The target is a bacterial FeS-binding protein: MKKRIYLTYPKEQVKEPLLYHVGRLFKVVTNIRQASVSDKIGLVALELDGEPDEIDKAIKYLIDKGVKVEPIELDIIE

The starting antibody Fv, with its heavy (H:) and light (L:) chains each numbered sequentially: VH: EVQLVESGGGLVQPGGSLRLSCAASGFTFSDYNMNWVRQAPGKGLEWVSYIKSNGSTIYYADSVKGRFTISRDNAKNSLYLQMNSLRAEDTAVYYCARDQILLKDGEPFAVIEYWGQGTLVTVSS VL: DIVMTQSPLSLPVTPGEPASISCRSSQSLRLSDVLTLLDWYLQKPGQSPQLLIYLVSDRASGVPDRFSGSGSGTDFTLKISRVEAEDVGVYYCMQDLFGITFGQGTRLEIK

None of these binders has been made or tested, so every structure and binding effect is a prediction.

Assume H:K52->R is introduced. Is binding to the target expected to drop?

Prediction: No, it stays about level. This CDR-H2 substitution keeps the positive charge but spreads it over a larger group. Neither version can be placed reliably on the target, and the starting sequence remains the working design.

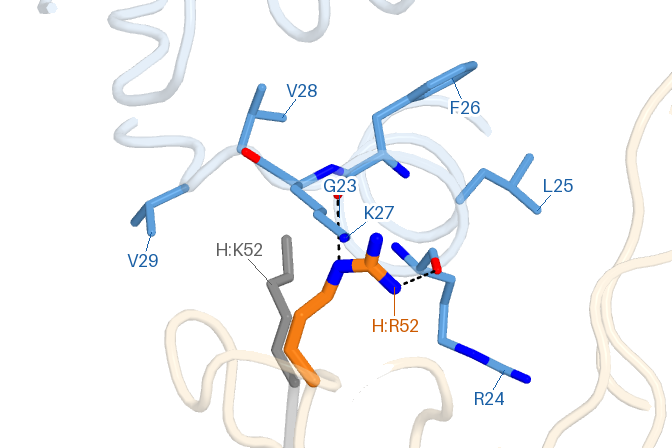
H:K52->R, with the old side chain in gray, the new one in orange and target residues G23 to V29 in blue. Dashes in these pictures mark polar contacts in a single prediction; the discussion ignores those that don't recur across predictions.

What does L:D96->E do to affinity for the target?

Prediction: It leaves affinity about the same. The CDR-L3 acid grows by one methylene, the binding geometry stays uncertain, and the substitution is not kept.

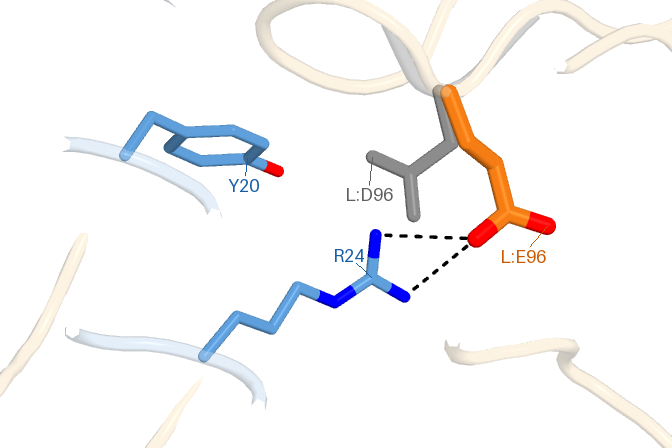
L:D96->E beside target Y20 and R24.

After H:S30->E, does the antibody bind more or less tightly?

Prediction: Apparently neither. The mutant adds a negative charge to CDR-H1 without settling into a clear position on the target, so H:S30 stays.

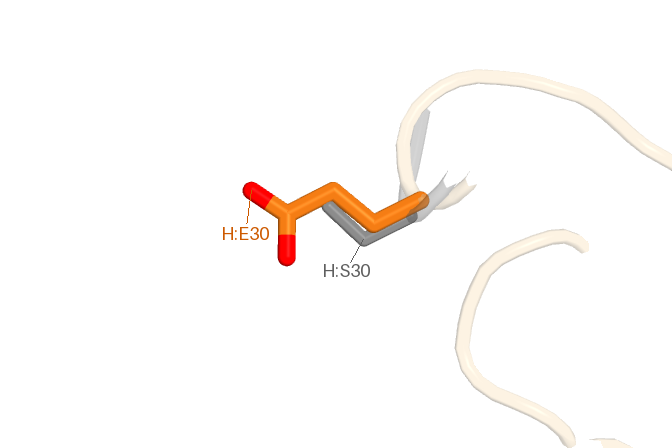
H:S30->E, with no target residue close enough to draw.

Would L:D96->W strengthen the antibody's grip?

Prediction: No, it weakens the grip. Losing the charge or fitting in a bulky ring could be costly, but neither complex is modelled well enough to say which. L:D96 is retained.

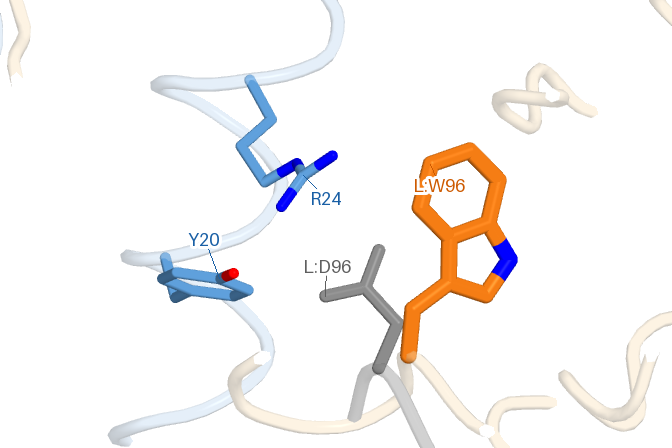
L:D96->W beside target Y20 and R24.

Is H:Y59->F a gain-of-affinity substitution?

Prediction: No, affinity is essentially unchanged. Removing the hydroxyl leaves a CDR-H2 phenylalanine with no consistent target contact, and the tyrosine's placement is too uncertain for comparison. The working design keeps H:Y59.

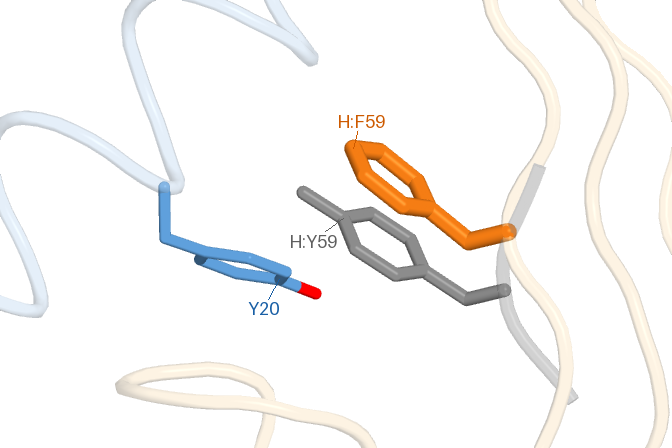
H:Y59->F with target Y20.

Suppose H:P108->A is introduced. Should we expect binding to drop?

Prediction: Yes, it drops. Proline restricts the backbone, so alanine may loosen CDR-H3 as well as remove nonpolar surface, though there are no dependable contacts to confirm this. The proline stays.

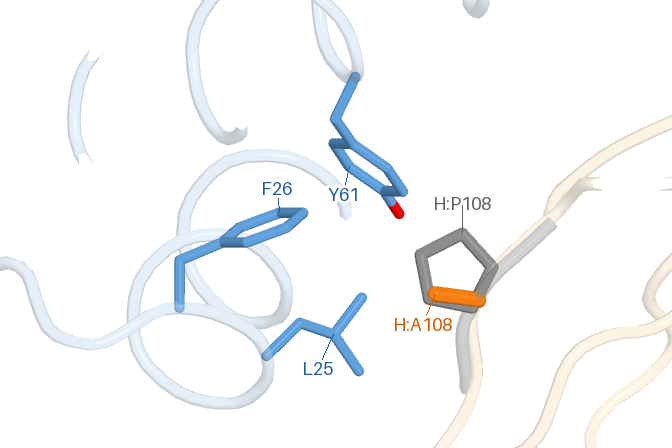
H:P108->A with target L25, F26 and Y61.

How does H:D99->A affect affinity?

Prediction: It makes little difference. CDR-H3 loses an acid, but with the docking unresolved before and after, the result says little about that acid's role. The mutant is set aside.

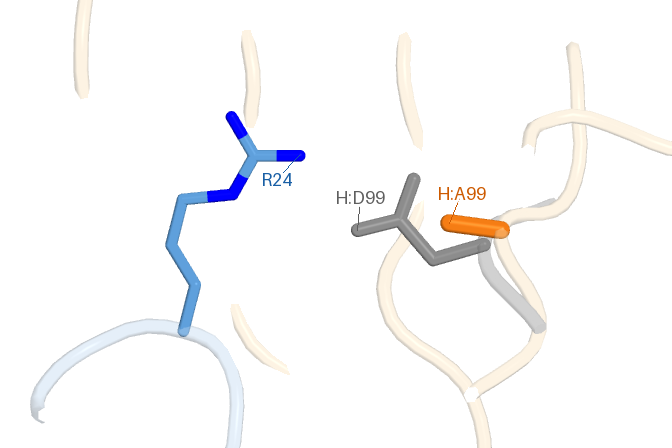
H:D99->A with target R24.

With H:S53->D, is the target held more or less tightly?

Prediction: More tightly, it seems. The antibody now takes a definite position, in which the new CDR-H2 aspartate forms a salt bridge with target K27. Pairing these opposite charges plausibly helps anchor the loop, and this mutant becomes the working design.

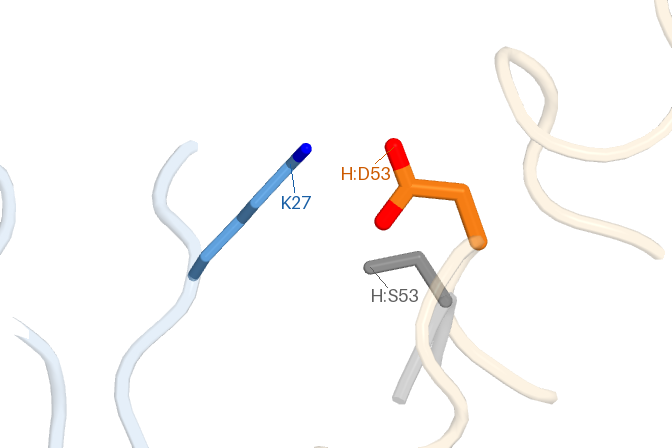
H:S53->D with target K27.

Would H:S56->D tighten the hold on the target?

Prediction: No, binding stays roughly where it was. The CDR-H2 serine grazes target V28 and V29, whereas aspartate rests against V29. Nearby, H:K52 gains a hydrogen bond to the backbone of target V28 but stops leaning on F26. These changes may cancel out, and H:S56 is kept.

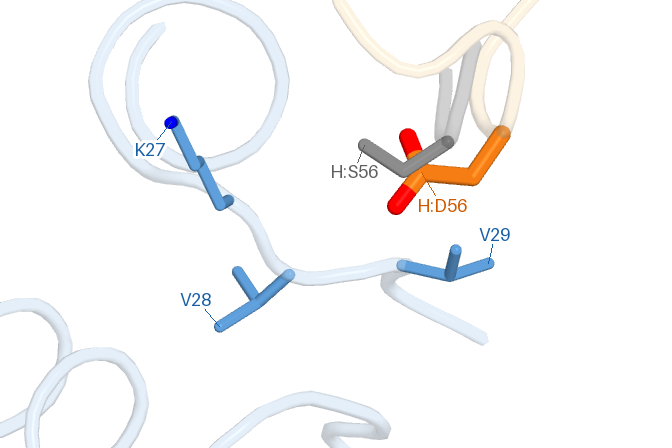
H:S56->D with target K27, V28 and V29.

Does L:L35->T bring a gain in affinity?

Prediction: Yes, affinity improves. The CDR-L1 leucine has no lasting contact, while threonine, with its hydroxyl, hydrogen-bonds to target K65.

The heavy chain's contacts shift too. H:D31 gains a salt bridge with target K27, H:P108 settles against target F26, and H:K52 trades its packing against F26 for a hydrogen bond to the target's V28 backbone. The benefit may therefore be spread across the interface. The substitution is carried forward.

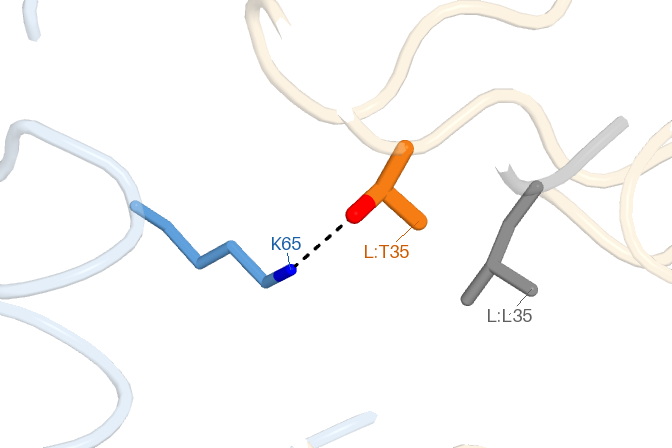
L:L35->T with target K65.

If L:R30->Y is introduced, is binding expected to fall?

Prediction: Yes, it falls. The CDR-L1 arginine only brushes target V14, and tyrosine finds no stable partner. L:L31 also loses its contact with target P17, and H:K52 its hydrogen bond to target V28. This suggests that the arginine supports the interface indirectly, and it stays.

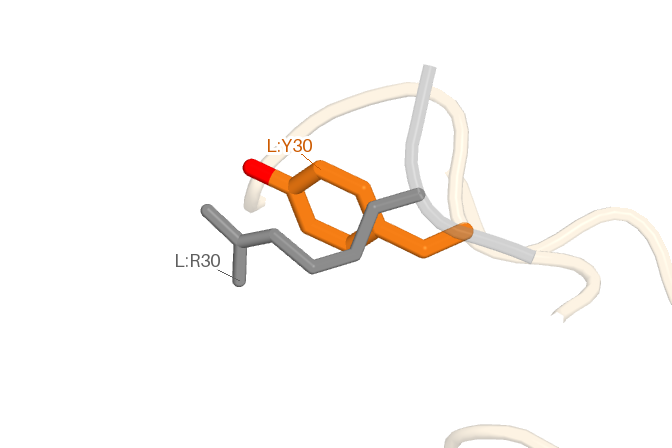
L:R30->Y, with no target residue near enough to show.

What does H:E107->D do to affinity?

Prediction: It raises it. The CDR-H3 glutamate lies near target D64, another negative charge, while the shorter aspartate forms a salt bridge with target K65. Exchanging repulsion for attraction likely outweighs the loss of contact between H:A110 and target R24. The substitution joins the working design.

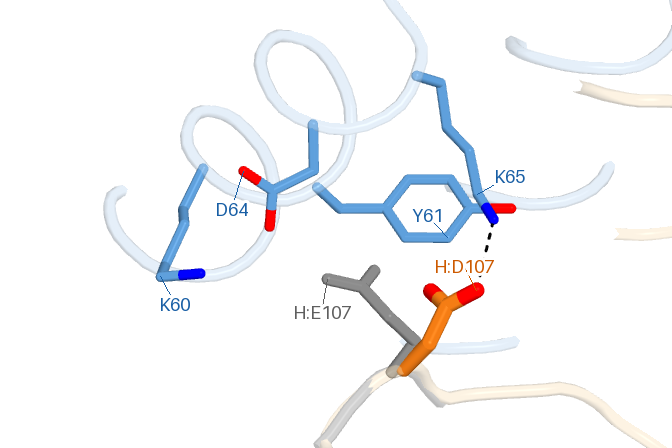
H:E107->D with target K60, Y61, D64 and K65.

After H:D53->S/H:F109->V/L:G99->L, does the antibody bind more or less tightly?

Prediction: More tightly, it appears. Restoring H:S53 gives up that position's salt bridge with target K27, although H:D31 still pairs with the lysine. In CDR-H3, H:V109 only skims target L25, as the phenylalanine did. In CDR-L3, L:L99 has as marginal a contact with target Y20 as the glycine had. These contacts do not explain the gain, and no single substitution can be credited. All three are carried forward.

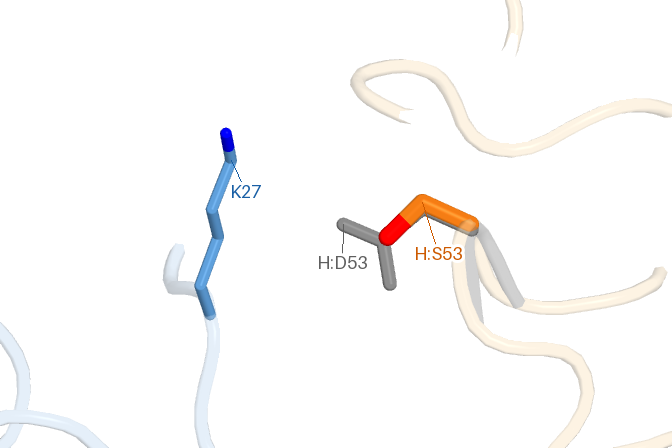
H:D53->S with target K27.

Would H:K52->R strengthen the grip of the current working design?

Prediction: No, it weakens it. Lysine hydrogen-bonds to the target backbone at G23, F26 and V28. Arginine keeps the bonds to G23 and V28 and presses against G23, but loses the bond to F26, while L:L31 loses its packing against target H21. The compact ammonium group probably fits this cluster of carbonyls better than a flat guanidinium does. A substitution that looks neutral in one background can thus be costly in another, and H:K52 stays.

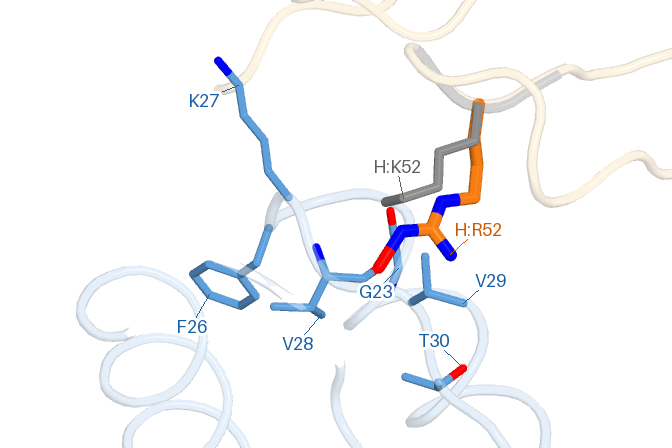
H:K52->R with target G23 and F26 through T30.

Is L:L37->M a gain-of-affinity substitution?

Prediction: No, affinity is about the same. The CDR-L1 leucine sits against target H21, which the more flexible methionine meets only lightly. The looser contact seems tolerable, but the working design keeps leucine.

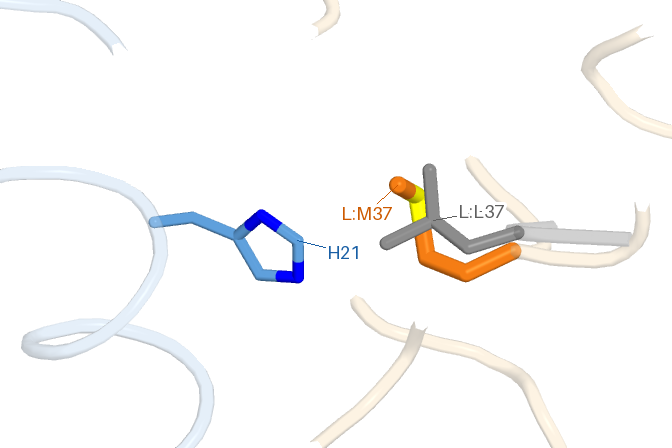
L:L37->M with target H21.

Assume H:K52->L is introduced. Is binding expected to drop?

Prediction: Yes, it drops. Leucine lies against target G23, but its side chain cannot donate the hydrogen bonds that lysine makes to the backbone of G23, F26 and V28. As with arginine, packing seems a poor replacement for lost polar bonds. Lysine is retained.

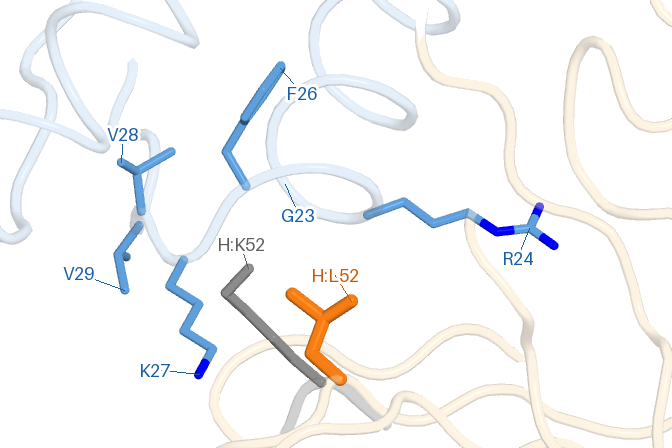
H:K52->L with target G23, R24 and F26 through V29.

The best design overall is L:L35->T/H:E107->D/H:F109->V/L:G99->L, with H:S53 back as it began. It is predicted to bind far better than the starting antibody, and its interface is modelled with moderate confidence.

Its sequence: VH: EVQLVESGGGLVQPGGSLRLSCAASGFTFSDYNMNWVRQAPGKGLEWVSYIKSNGSTIYYADSVKGRFTISRDNAKNSLYLQMNSLRAEDTAVYYCARDQILLKDGDPVAVIEYWGQGTLVTVSS VL: DIVMTQSPLSLPVTPGEPASISCRSSQSLRLSDVTTLLDWYLQKPGQSPQLLIYLVSDRASGVPDRFSGSGSGTDFTLKISRVEAEDVGVYYCMQDLFLITFGQGTRLEIK

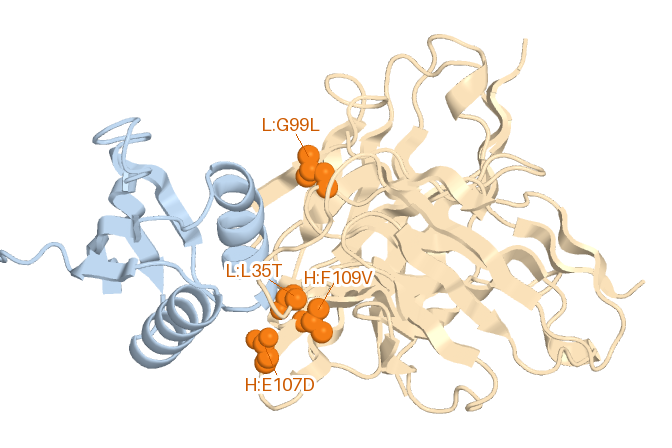
The whole final complex, with the target in pale blue, the binder in pale orange and side chains that differ from the start as orange spheres.

The predictions favor a binder that gives this target's positive charges short acidic or polar partners. Target K65 is met by H:D107 and L:T35, each of which improves predicted binding as a single substitution. Target K27 pairs with H:D31, and a further acid in place of H:S53 helps early on but appears dispensable later. Target R24 pairs with L:D96 and H:D99, although removing the latter is neutral in the poorly placed starting design. For the target backbone at G23, F26 and V28, the preferred donor is H:K52.

Around these polar anchors, the models favor nonpolar and aromatic side chains. H:P108 covers target L25, F26 and Y61, and H:I101 adds to the contact with L25. L:L31, L:L37, L:L97, L:F98 and H:Y59 line the target's helical stretch from E16 to H21.

The predictions argue against replacing H:K52 with arginine or leucine, L:D96 with tryptophan, H:P108 with alanine, or L:R30 with tyrosine. They also favor keeping H:D107 short, so that its charge meets target K65 and stays clear of target D64.